Our target is a helix-turn-helix DNA-binding protein from Hyphomonas beringensis, or possibly one domain of it. The site is a helical face of aromatic and acidic side chains, flanked by loops.

Here is the target: MEAISPIPIKDESGELRALQDVERDILQYAIDFYDGHMSEVSRRLGIGRSTLYRKVREYDLDVRAEREAS

And here is the starting binder, a nanobody: QVQLVESGGGSVQAGGSLRLSCAASGYSLSNHIVAWFRQAPGKGDERVAVIASAFGLTNYADSVKGRFTISQDNAKNTVYLQMNSLKPEDTALYYCASRKFGYGRRTPLNWGQGTQVTVSS

Predicted complex (target, then binder):
């Protein structure tokens, strides 16, 4: 069986995490998976490009895998 | 302590195959997203494949789709890149990278040192 939920919705105490924290983790995963191709991330997650870029700034997300910074 | 080590590079004739390995030590890849990158002379990095085995997901660059396969063996804590139908333009230094997903605040990528692949025509 694969790992069930690599992005958990509960914290260590068993309480629900703040929605912003779960969203941040989902966004970082999607950006990593789609190699920083923000149009793909936007389309797959169903959020607008402008909203996505605002959240990147808000959460200080890493938009590219680093050997050379963007 | 924490390391990614690539192996399996070498020289091969066009049309040939190689399998690269990316072995982690000091941490488990099972909750990481793992990718293979390559850097050809005079070019920036290109991501060729990614695996998030916890979700059962893989993705490939168009330039390698149908020829390269990424896979993960969690018992060996290793990710593989099977490269078939190699072309001279696949010549590059190949690296793997991983990032833990879930609970973490922004975590840095762990990078390997790279393994050279040279494809002769």
């Amino acid at each position: 069986m694969e790992a069930i939920s690599p992005i958990p919705i509960k914290d260590e105490s068993g309480e629900l995490r703040a929605l912003q924290d779960v969203e941040r983790d989902i966004l970082q995963y999607a950006i990593d998976f789609y190699d920083g191709h923000m149009s793909e991330v936007s389309r797959r997650l169903g959020i607008g490009r402008s909203t996505l870029y605002r959240k990147v700034r808000e959460y200080d997300l890493d938009v590219r895998a680093e050997r050379e910074a963007s | 302590q924490v390391q990614l080590v690539e192996s399996g590079g070498g020289s091969v004739q066009a049309g040939g195959s190689l399998r690269l390995s990316c072995a982690a030590s000091g941490y488990s890849l099972s909750n990481h997203i793992v990718a293979w990158f390559r850097q050809a002379p005079g070019k920036g990095d290109e991501r060729v494949a990614v695996i998030a085995s916890a979700f059962g997901l893989t993705n490939y660059a168009d330039s390698v789709k149908g020829r390269f396969t990424i896979s993960q063996d969690n018992a060996k804590n290793t990710v593989y890149l099977q490269m078939n139908s190699l072309k001279p333009e696949d010549t590059a230094l190949y690296y793997c990278a991983s990032r833990k997903f879930g609970y973490g605040r922004r975590t840095p990528l762990n990078w390997g040192q790279g393994t050279q692949v040279t494809v002769s025509s």

Nothing here is measured; every structure and every effect on binding is predicted. Numbering runs sequentially along each chain, not by an antibody scheme. All substitutions are in the binder, and each variant is compared with the parent sequence, the best design so far.

We begin with lysine in place of Ala52, in CDR2, and the predicted advantage goes to the parent sequence. Alanine rests against the target's Tyr29, whereas the variant cannot be placed reliably. A long, charged side chain probably fits poorly against that ring.

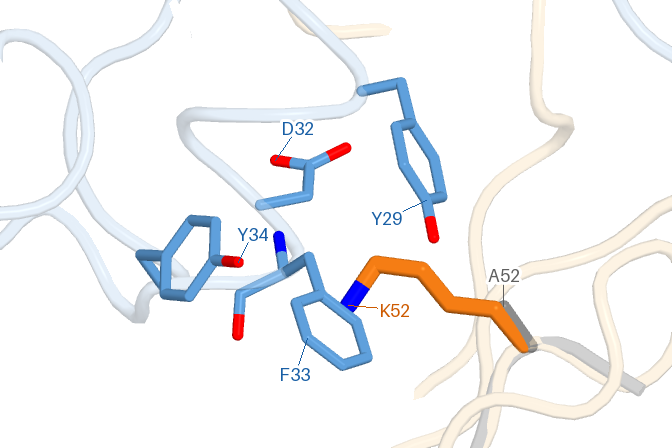
Lysine in place of Ala52, overlaid on the earlier pose near target Tyr29 and Phe33, with the old side chain gray, the new orange and the target's residues blue. Here and below, any dashes link polar atoms that lie close in one sampled model; a bond that most other predictions lack is treated as absent in the text.

Next come tyrosine in place of Phe101 and glutamate in place of Gly102, in CDR3. Predicted binding is greatly improved. Tyrosine keeps the contacts with target Pro6 and Tyr29 and adds packing and a hydrogen bond to Asp32, while glutamate reaches target Ile4. The pose also shifts, and neither substitution can take sole credit. Both carry forward.

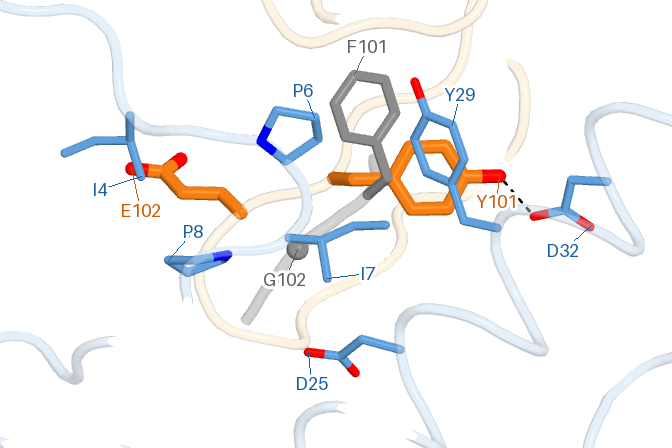
Tyrosine in place of Phe101 and glutamate in place of Gly102, with target Ile4, Pro6, Tyr29 and Asp32.

With valine in place of Ile33, in CDR1, the modelled binder holds the target far less firmly. Isoleucine spans the target's Tyr29 and Phe33; valine, one carbon smaller, reaches only Tyr29. Binder Tyr101 also loses target Pro6. Reach seems to matter here.

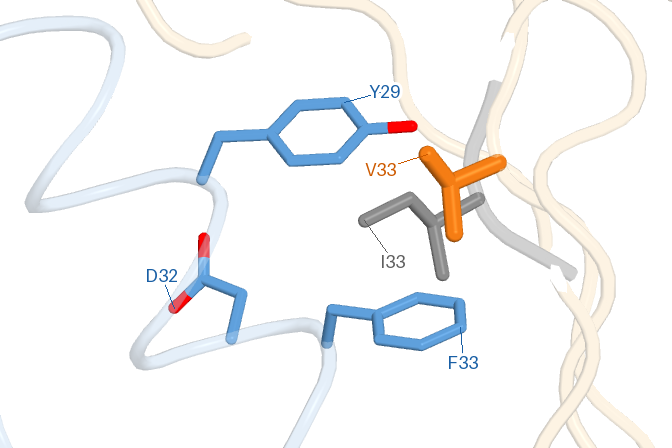
Valine in place of Ile33, with target Tyr29, Asp32 and Phe33.

Introducing leucine in place of Val50 and glycine in place of Leu109 severely impairs predicted binding. The original residues touch target Phe33 and Glu66, respectively, and the variant has no dependable pose. Crowding at the first position or lost packing at the second could be responsible.

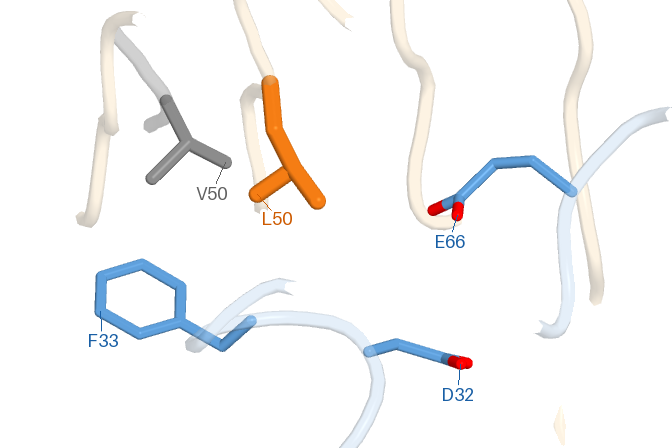
Leucine in place of Val50, with target Asp32, Phe33 and Glu66.

Isoleucine in place of Val50, with lysine in place of Arg106, is expected to come out behind the parent sequence. Position 50 still meets target Phe33. Lysine keeps the salt bridge to target Asp62 but trades Gln28 and Asp32 for Asp60, and the pose shifts. Arginine's broad charged group may span this patch better, though either substitution could be the cause.

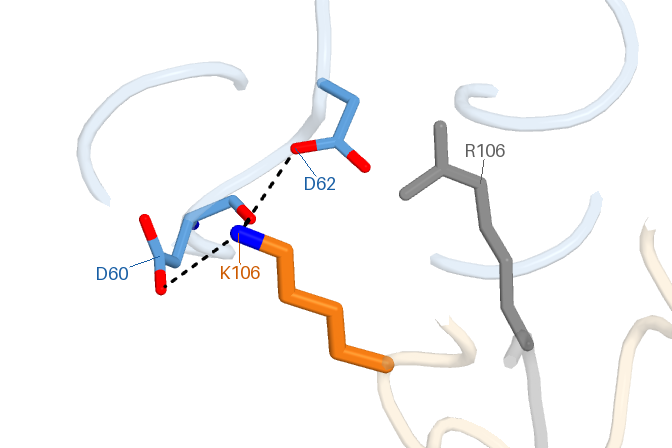
Lysine in place of Arg106, near target Asp60 and Asp62, with the old binder overlaid on the new pose.

Now take glutamate in place of Ala54 and glutamine in place of Arg99: a large predicted advantage to the parent sequence. Alanine touches target Pro6 and arginine pairs with target Glu66, but the variant's placement is uncertain. Both substitutions make the binder more negative, which plausibly suits this acidic site poorly.

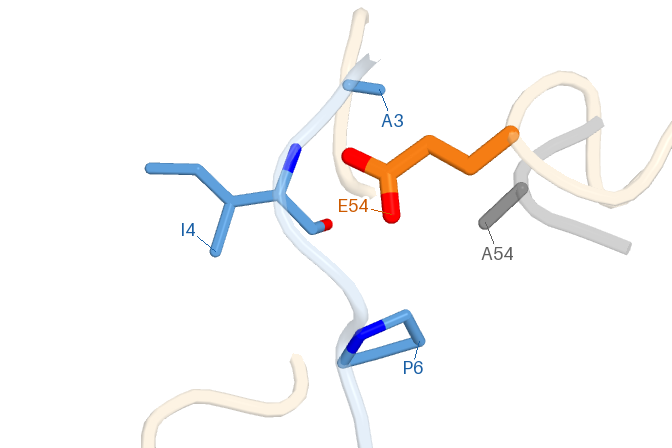
Glutamate in place of Ala54, with target Ala3, Ile4 and Pro6.

The variant with isoleucine in place of Leu57 and valine in place of Leu109 is badly impaired in computed binding. The leucines lie against target Phe33 and Glu66, respectively, and no convincing complex emerges without them. Both replacements branch next to the backbone, which may spoil the fit.

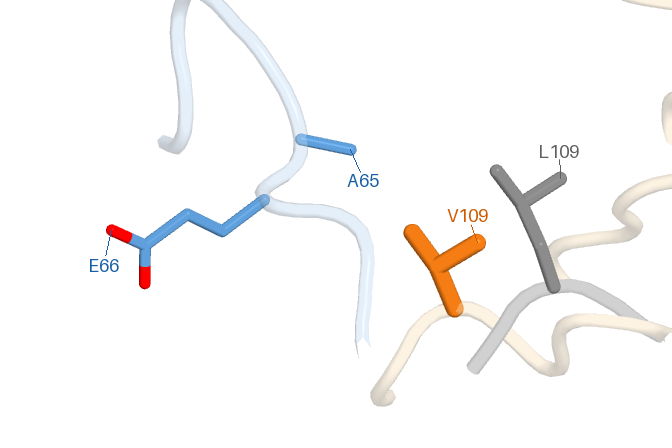
Valine in place of Leu109, with target Ala65 and Glu66.

With methionine in place of Ile33, the binder is predicted to hold more firmly. Methionine retains the target's Tyr29 and Phe33 and also touches Asp32. Together with the valine result, this suggests that a longer, flexible hydrophobic chain covers the helix better. Met33 joins the parent sequence.

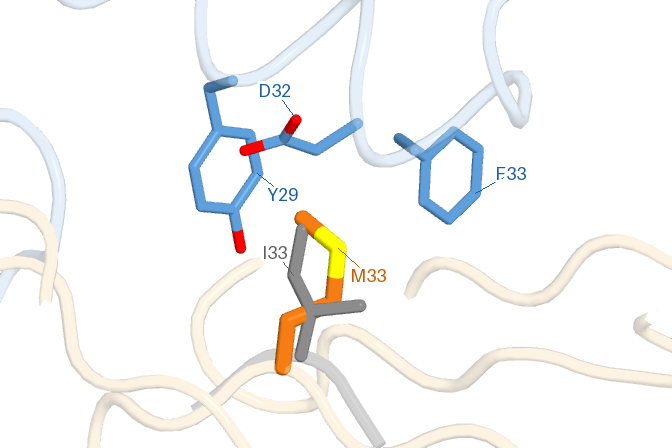
Methionine in place of Ile33, with target Tyr29, Asp32 and Phe33.

Putting lysine in place of Arg99, in CDR3, impairs modelled binding. Arginine forms salt bridges with both Asp32 and Glu66 of the target, and lysine keeps only the first. Binder Arg106 loses its own bridge to target Asp32 as well. Charge alone appears insufficient.

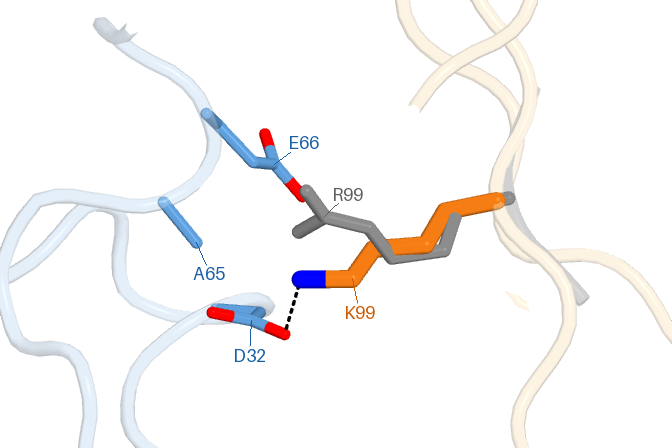
Lysine in place of Arg99, with target Asp32, Ala65 and Glu66.

Threonine in place of Leu57, in CDR2, is expected to trail the parent sequence. Either residue touches target Phe33, but the smaller, polar threonine probably covers the ring less well. Nearby, binder Phe55 loses contact with target Ile7.

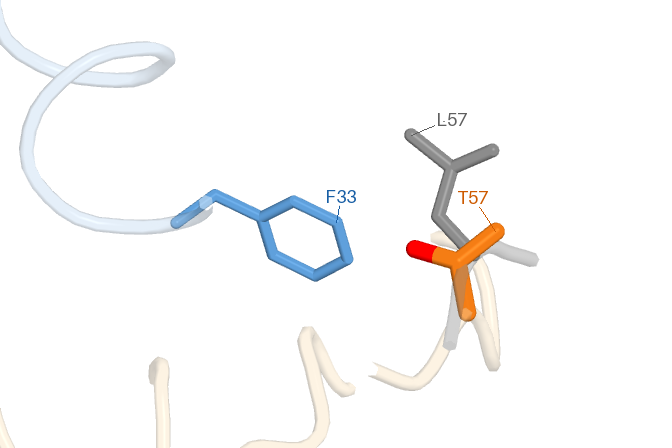
Threonine in place of Leu57, beside target Phe33.

Set phenylalanine in place of Tyr101 and glycine in place of Tyr103 against the parent sequence, and the prediction is roughly a tie. Phenylalanine still meets target Pro6, Tyr29 and Asp32, without the hydrogen bond. Glycine gives up target Asp11 and Glu12, while binder Glu102 picks up target Ile4. The lost interactions seem dispensable or compensated, and the parent sequence stays.

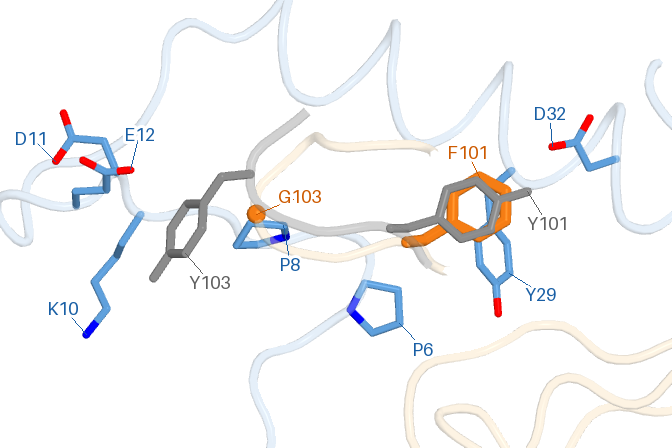
Phenylalanine in place of Tyr101 and glycine in place of Tyr103, with target Pro6, Asp11, Glu12, Tyr29 and Asp32.

For isoleucine in place of Tyr101, predicted binding is sharply impaired. Isoleucine touches target Pro6 and Tyr29 but loses Asp32 altogether, and binder Tyr103 comes away from target Asp11 and Glu12. Given the preceding tie, the missing aromatic ring is a likelier explanation than the missing hydroxyl.

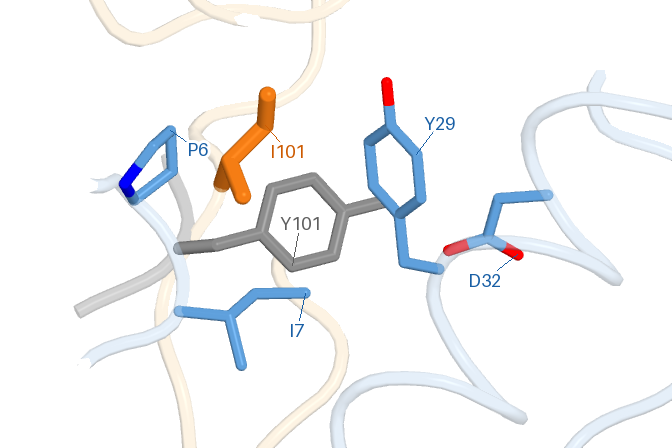
Isoleucine in place of Tyr101, with target Pro6, Ile7, Tyr29 and Asp32.

With tryptophan in place of Ala54 and phenylalanine in place of Thr58, both in CDR2, the computed hold is firmer. Where alanine meets only target Pro6, tryptophan lies along the whole stretch from Ala3 to Pro6. Position 58 only grazes target Phe33, before and after. The contacts point to tryptophan's broad ring, but its effect is not isolated. Both substitutions are kept.

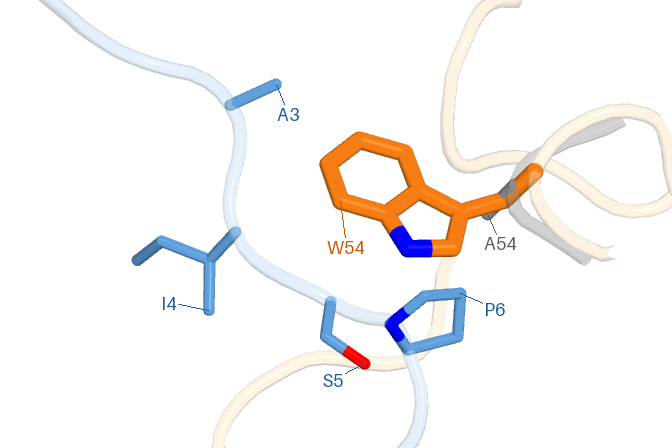
Tryptophan in place of Ala54, with target Ala3, Ile4, Ser5 and Pro6.

Introducing lysine in place of Arg106 and arginine in place of Leu109 weakens predicted binding. Lysine exchanges target Gln28, Asp32 and Asp62 for Asp60. Position 109 leaves target Glu66 for Ala65 and a salt bridge with Asp32. As in the other Lys106 variant, the pose shifts, which casts suspicion on lysine without proving it responsible.

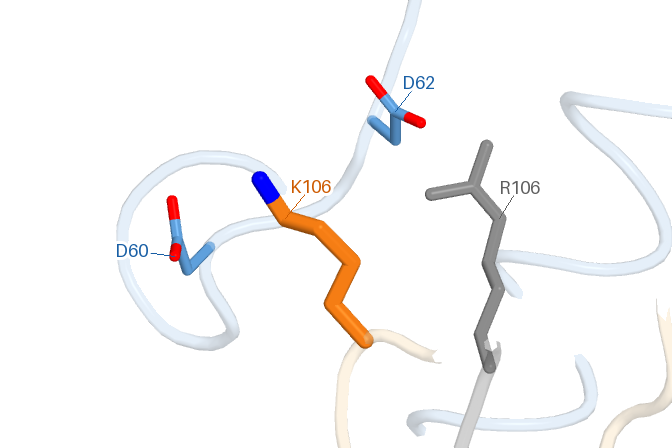
Lysine in place of Arg106, near target Asp60 and Asp62, with the old binder superimposed on the new pose.

Aspartate in place of Phe58, with isoleucine in place of Tyr101, is expected to fall far behind the parent sequence. There is no trustworthy pose to inspect. Losing the ring that meets target Pro6, Tyr29 and Asp32 is already costly alone, and the added negative charge may contribute.

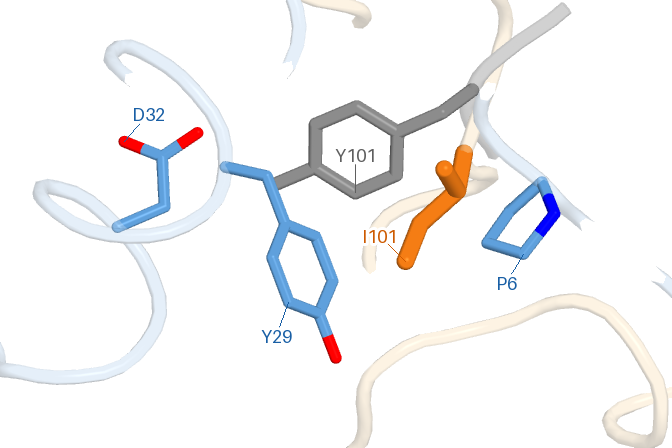
Isoleucine in place of Tyr101, with target Pro6, Tyr29 and Asp32.

For tyrosine in place of Trp54 and valine in place of Arg106, the predicted advantage lies heavily with the parent sequence. Tyrosine still covers target Ala3 through Pro6. Valine retains target Gln28 but cannot form the salt bridges to Asp32 and Asp62, which seems the likelier cause.

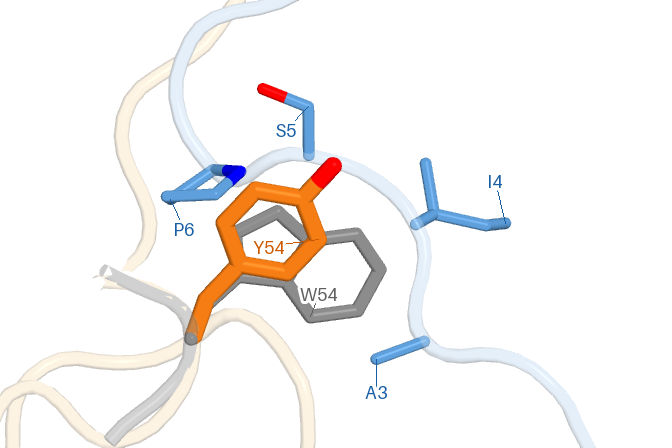
Tyrosine in place of Trp54, with target Ala3, Ile4, Ser5 and Pro6.

That brings us to the best design overall: QVQLVESGGGSVQAGGSLRLSCAASGYSLSNHMVAWFRQAPGKGDERVAVIASWFGLFNYADSVKGRFTISQDNAKNTVYLQMNSLKPEDTALYYCASRKYEYGRRTPLNWGQGTQVTVSS

It differs from the start by Met33, Trp54, Phe58, Tyr101 and Glu102, and it is predicted to bind far better, with a confidently modelled interface.

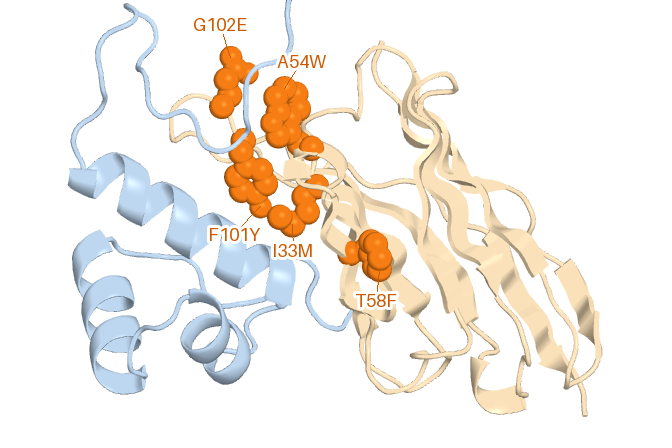
The final complex, with the target pale blue, the binder pale orange and the side chains that differ from the start as orange spheres.

So what does this target want? Over its Tyr29 and Phe33, the predictions favor a closely fitted hydrophobic surface on the binder: long methionine at 33, small alanine at 52 and leucine at 57, with valine retained at 50. They favor an aromatic ring at binder position 101, reaching target Pro6, Tyr29 and Asp32, and probably a broad ring at 54 along the target's N-terminal loop. Facing target Asp32, Asp62 and Glu66, they favor arginines at binder positions 99 and 106, each bridging acidic groups, with leucine retained at 109. The evidence for 50, 54, 106 and 109 comes only from paired substitutions.

The predictions argue against shortening the hydrophobic side chains, putting lysine at 52, removing the ring at 101, or replacing either arginine, even with a residue of the same charge.